User: The target is an archaeal thioredoxin domain-containing protein.

Target sequence: MYDGTDQGYPKILFFSSTHCGPCAPIAEVLKRINFSMFGKKLRIEKISIDIDENRELTQKYQITSVPTLIIADKRLSVNITEEEIIDAVLYAFISSVKI

Starting antibody Fv, with heavy (HC) and light (LC) chains each numbered sequentially: VH: QVELVQSGAEVKKPGESLKISCKGSGYGFESSIVGWVRQAPGKGLEWMGEIRFRNSKTEYSPSFQGQVTISADKSISTAYLQWSSLKASDTAMYYCARGMRIVKVIIYWGQGTLVTVSS VL: DIALTQPASVSGSPGQSITISCTGTSSDLGKGFKASWYQQHPGKAPKLMIYEKVPLLSGVSNRFSGSKSGNTASLTISGLQAEDEADYYCSSYAPSLKIQVFGGGTKLTVL

Expert: All structures and binding outcomes here are predicted rather than measured.

User: The first step puts tyrosine in place of HC Arg98, asparagine in place of HC Arg101 and histidine in place of HC Ile107. The originals contact target Glu83, Asp87 and Ile86, respectively. What happens?

Expert: Predicted affinity falls, so the start remains the baseline. The variant cannot be placed reliably; losing the salt bridge to target Glu83 may contribute.

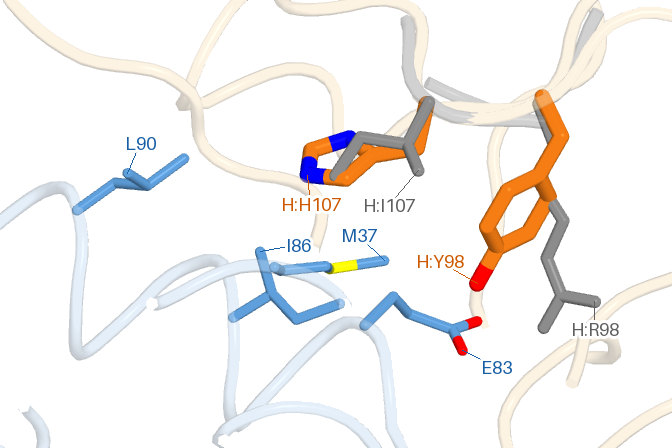
HC His107 and Tyr98 overlaid on the baseline pose near target Glu83 and Ile86, with old side chains gray, new ones orange and target residues blue. Here and below, any dashes link polar atoms that lie close in one sampled model; some don't hold up in repeat predictions, and the text doesn't count them.

User: What about leucine in place of HC Met100, which rests against target Glu83 and Asp87, and glycine in place of LC Leu57, which lacks steady contact?

Expert: Predicted affinity rises sharply, and both changes carry forward. Leucine additionally reaches target Ile86, while glycine forms a backbone-to-backbone hydrogen bond with target Met37. Better hydrophobic packing, a closer backbone approach or both could explain it.

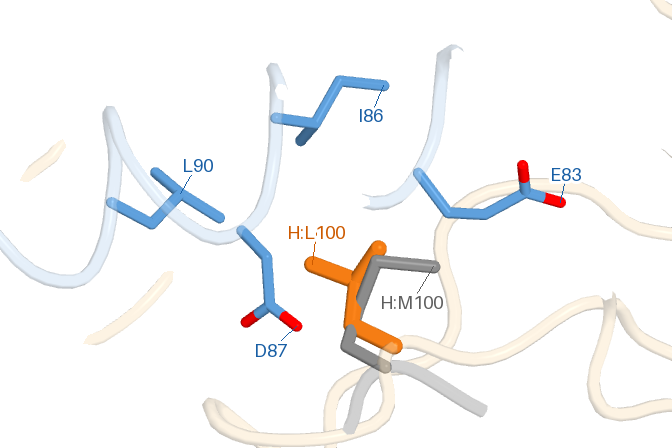
Leucine in place of HC Met100, beside target Glu83, Ile86 and Asp87.

User: Next come histidine in place of HC Ile102, threonine in place of HC Tyr108 and alanine in place of LC Val54. On the target, isoleucine contacts Asp87 and Tyr91, tyrosine hydrogen-bonds to Glu82, and valine meets Leu90 and Phe93.

Expert: This variant is far less likely to bind, by the model. No dependable pose emerges, so lost hydrophobic packing is only a guess.

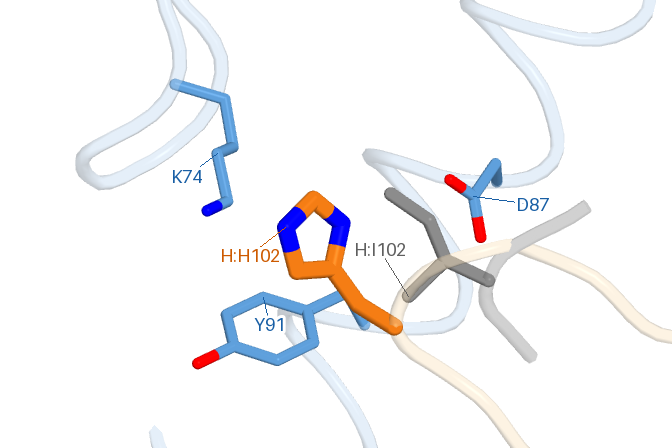
Histidine in place of HC Ile102, near target Lys74, Asp87 and Tyr91.

User: And asparagine in place of HC Ile107, now against target Met37, with arginine in place of LC Lys53, which has no steady partner?

Expert: Predicted affinity falls steeply. Asparagine only grazes target Glu83, arginine brushes target Tyr2, Phe93 and Lys98, and HC Tyr27 loses some packing. A polar side chain may suit position 107 poorly.

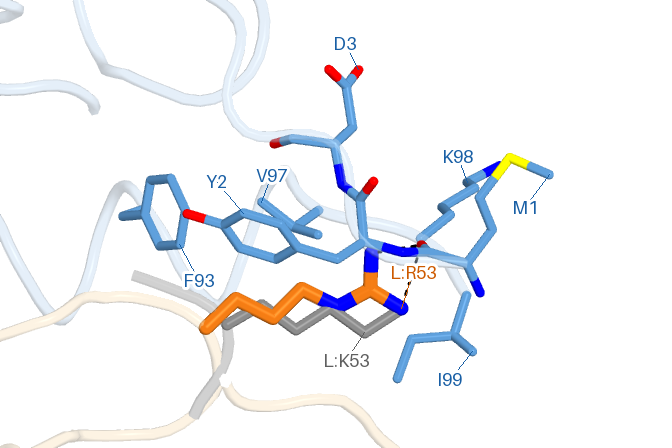
Arginine in place of LC Lys53, near target Tyr2, Phe93 and Lys98.

User: Consider asparagine in place of HC Arg98, isoleucine in place of HC Tyr108 and leucine in place of LC Ser58. On the target, arginine pairs with Glu83, tyrosine bonds to Glu82, and serine skims Phe35 and Ser36.

Expert: This is expected to be a much weaker binder. Its placement is uncertain, though removing the positive charge at HC 98 is again a suspect.

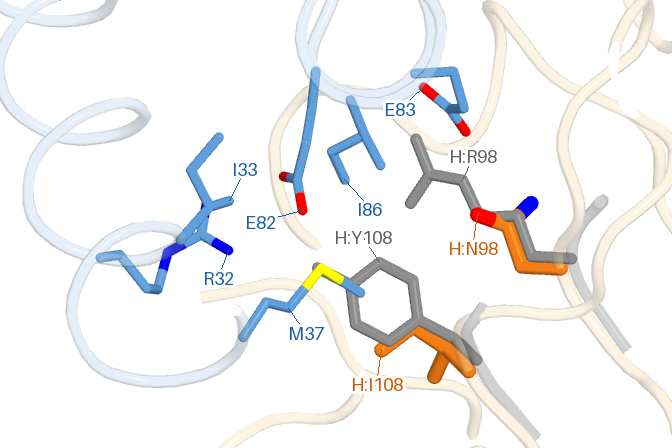
HC Ile108 and Asn98 overlaid on the baseline pose near target Glu82 and Glu83.

User: How about valine in place of HC Tyr27, asparagine in place of HC Val103 and serine in place of HC Tyr108? On the target, the first touches Ile26, Ile80 and Thr81, the second Asp87, Leu90 and Tyr91, and the third Glu82.

Expert: By the model, binding is far less likely. Smaller or more polar side chains may sacrifice packing, but no trustworthy pose confirms that.

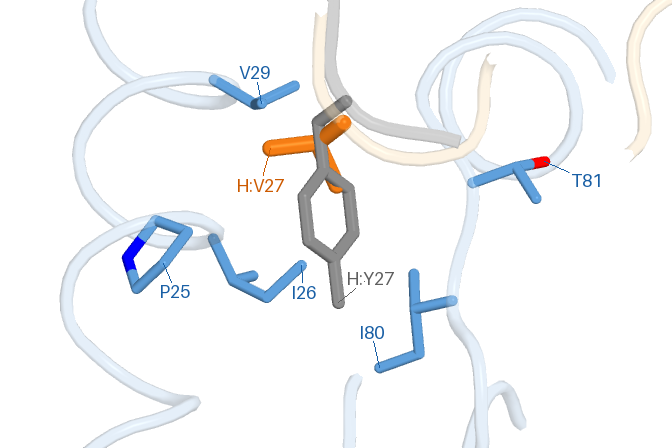
Valine in place of HC Tyr27, near target Ile26, Ile80 and Thr81.

User: Now take lysine in place of HC Ser31, which grazes target Thr81, and glutamine in place of HC Arg101, whose backbone bonds to target Asp87.

Expert: Predicted affinity rises, making this the baseline. Lysine forms a salt bridge with target Glu84 and a hydrogen bond to the target Asn79 backbone, while glutamine keeps the backbone bond. HC Tyr27 also shifts onto that asparagine. The added charge pair plausibly helps, although neither change is isolated.

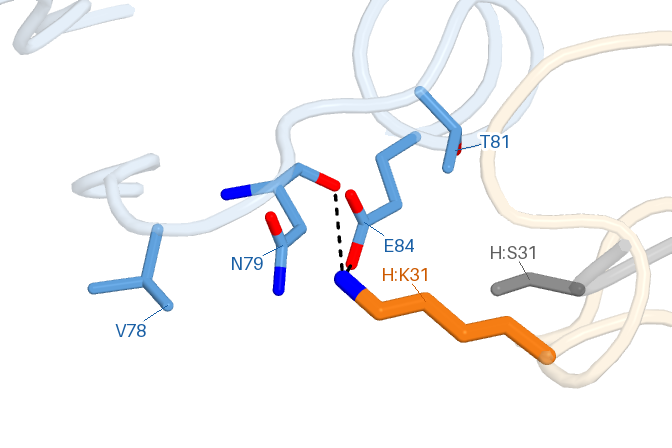
Lysine in place of HC Ser31, beside target Asn79 and Glu84.

User: What of valine in place of HC Gly99, threonine in place of HC Val103 and leucine in place of HC Val105? Glycine lacks steady contact, position 103 meets target Asp87, Leu90 and Tyr91, and 105 brushes that leucine.

Expert: This is expected to be a stronger binder and becomes the baseline. Threonine preserves the packing and backbone bond, and its hydroxyl adds a hydrogen bond to target Asp87. The other two gain no contacts but might influence loop shape.

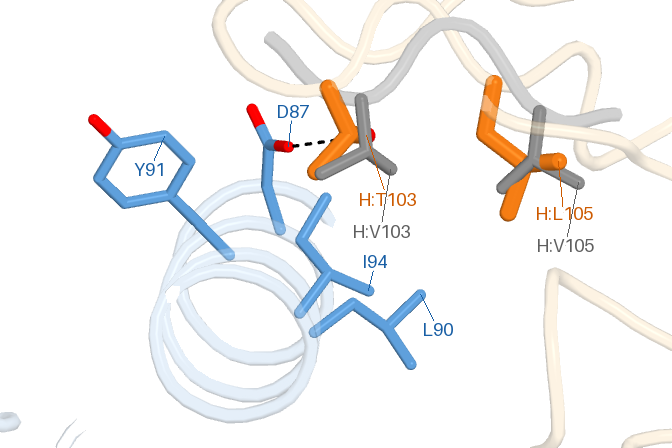
HC Thr103 and Leu105 in place of valines, near target Asp87, Leu90 and Tyr91.

User: Then comes arginine in place of HC Tyr27, with valine in place of HC Thr103. The current side chains hydrogen-bond to target Asn79 and Asp87, respectively.

Expert: Predicted affinity holds about level, and the baseline stays. Both side-chain bonds disappear, arginine makes only glancing contacts, and HC Gln1 gains contact with target Arg32. Neither bond seems essential, which cautions against crediting threonine alone for the previous step.

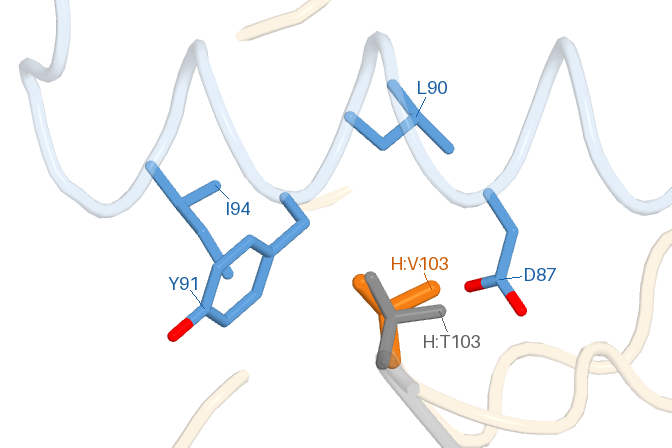
Valine in place of HC Thr103, near target Asp87, Leu90 and Tyr91.

User: What about glutamate in place of HC Ile102, which contacts target Lys74, Asp87 and Tyr91, and aspartate in place of HC Tyr108, bonded to target Glu82?

Expert: The model makes binding less likely. Glutamate keeps those contacts and adds a salt bridge to target Lys74, but aspartate has no steady partner. Placing negative charges near an acidic surface may cost more than the bridge returns.

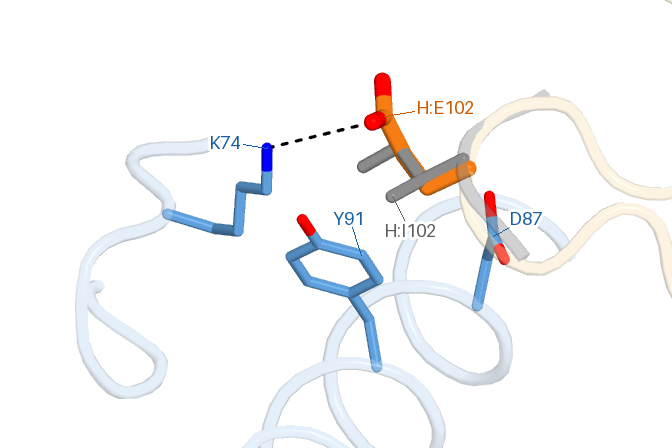
Glutamate in place of HC Ile102, near target Lys74, Asp87 and Tyr91.

User: Next are aspartate in place of HC Tyr27, phenylalanine in place of HC Lys31 and valine in place of HC Leu100. On the target, tyrosine contacts Asn79, lysine Val78, Asn79 and Glu84, and leucine Glu83 and Asp87.

Expert: A much weaker binder is expected. Valine retains leucine's partners, but aspartate and phenylalanine scarcely reach the target. Losing the salt bridge and neighboring hydrogen bonds together is a likely cause.

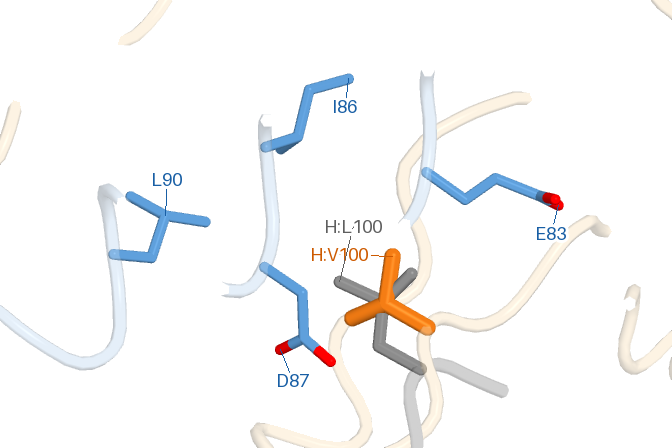
Valine in place of HC Leu100, beside target Glu83 and Asp87.

User: And arginine in place of HC Lys31, paired with target Glu84, plus lysine in place of HC Tyr108, bonded to target Glu82?

Expert: Predicted affinity is about unchanged, so neither carries forward. Arginine keeps the salt bridge, while the new lysine finds no steady contact. The tyrosine appears replaceable here, perhaps offset by extra packing elsewhere in its loop.

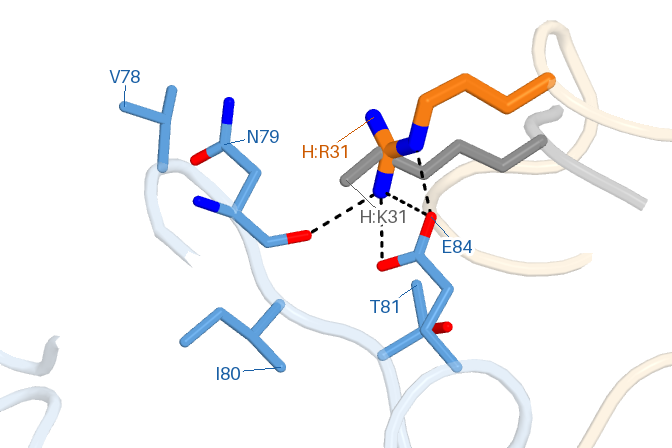
Arginine in place of HC Lys31, beside target Asn79 and Glu84.

User: Consider arginine in place of HC Gln101, arginine in place of LC Lys34 and isoleucine in place of LC Val54. On the target, glutamine contacts Asp87, lysine Ile94, and valine Phe38, Leu90 and Phe93.

Expert: Binding is about as likely, by the model, and the baseline stands. Those contacts persist except with target Phe38, probably because the LC changes conserve chemistry and HC 101 bonds through its backbone.

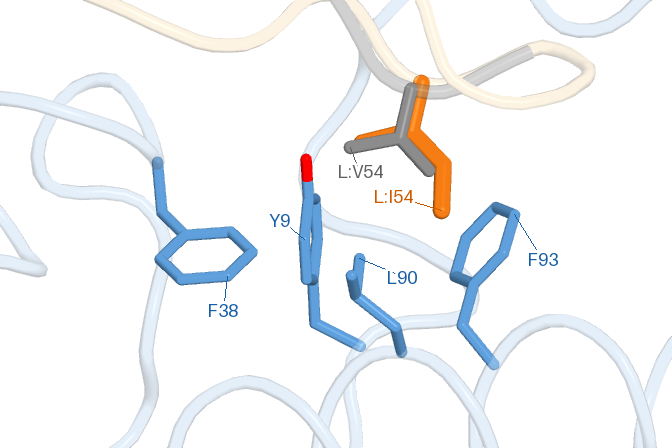
Isoleucine in place of LC Val54, near target Phe38, Leu90 and Phe93.

User: How about lysine in place of HC Arg98, phenylalanine in place of LC Tyr51 and lysine in place of LC Leu56? On the target, arginine pairs with Glu83, tyrosine lies against Leu90 and Ile94, and leucine skims Met37 and Leu90.

Expert: Predicted affinity hardly moves, leaving the baseline in place. The salt bridge and ring packing survive, and LC Lys56 grazes target Met37. Positive charge at HC 98 and an aromatic ring at LC 51 seem sufficient.

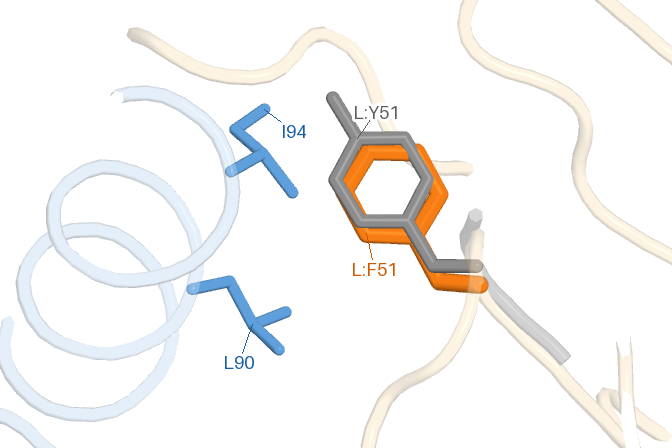
Phenylalanine in place of LC Tyr51, beside target Leu90 and Ile94.

User: What about alanine in place of HC Ser32, glutamate in place of HC Gln101 and valine in place of HC Leu105? On the target, serine brushes Glu83, glutamine's backbone bonds to Asp87, and leucine grazes Leu90.

Expert: Predicted affinity rises, and this becomes the baseline. Alanine has no steady contact, the other two keep theirs, and HC Arg98 adds packing against target Glu83. These small differences do not clearly explain the gain.

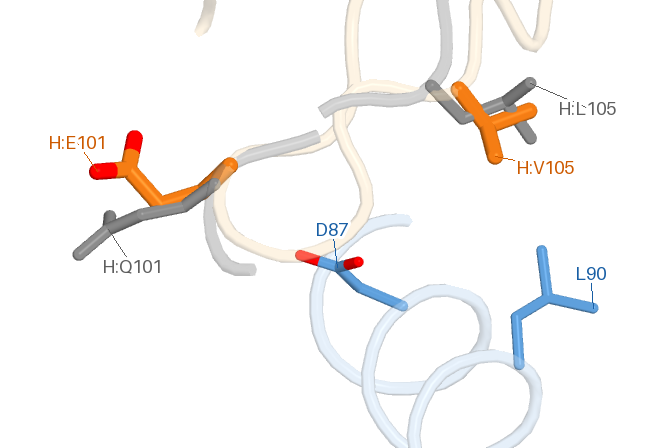
Glutamate in place of HC Gln101 and valine in place of HC Leu105, near target Asp87 and Leu90.

User: Which design is best overall, and what does this target want?

Expert: That latest baseline is best, and is expected to bind far more strongly than the start. It carries HC Lys31, Ala32, Val99, Leu100, Glu101 and Thr103, plus LC Gly57.

Its sequence: VH: QVELVQSGAEVKKPGESLKISCKGSGYGFEKAIVGWVRQAPGKGLEWMGEIRFRNSKTEYSPSFQGQVTISADKSISTAYLQWSSLKASDTAMYYCARVLEITKVIIYWGQGTLVTVSS VL: DIALTQPASVSGSPGQSITISCTGTSSDLGKGFKASWYQQHPGKAPKLMIYEKVPLGSGVSNRFSGSKSGNTASLTISGLQAEDEADYYCSSYAPSLKIQVFGGGTKLTVL

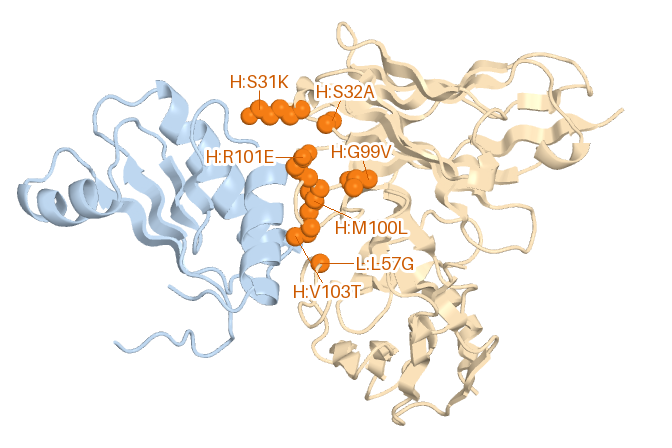
The final complex, with the target pale blue, the binder pale orange and side chains differing from the start as orange spheres.

The predictions favor positive side chains at HC 31 and 98, facing target Glu84 and Glu83. The backbone of HC 101 to 103 grips target Asp87, with varied side chains tolerated at 101, isoleucine at 102, and threonine or valine at 103. Leucine at HC 100 and glycine at LC 57 are favored as a pair. Target Leu90, Phe93 and Ile94 suit an aromatic ring at LC 51 and a branched hydrophobic residue at LC 54, while HC Ile107 covers target Met37.

They disfavor removing either positive charge, making HC 107 polar, or making HC 102 and 108 acidic together. Because every step combines changes, these single-position preferences remain inferences.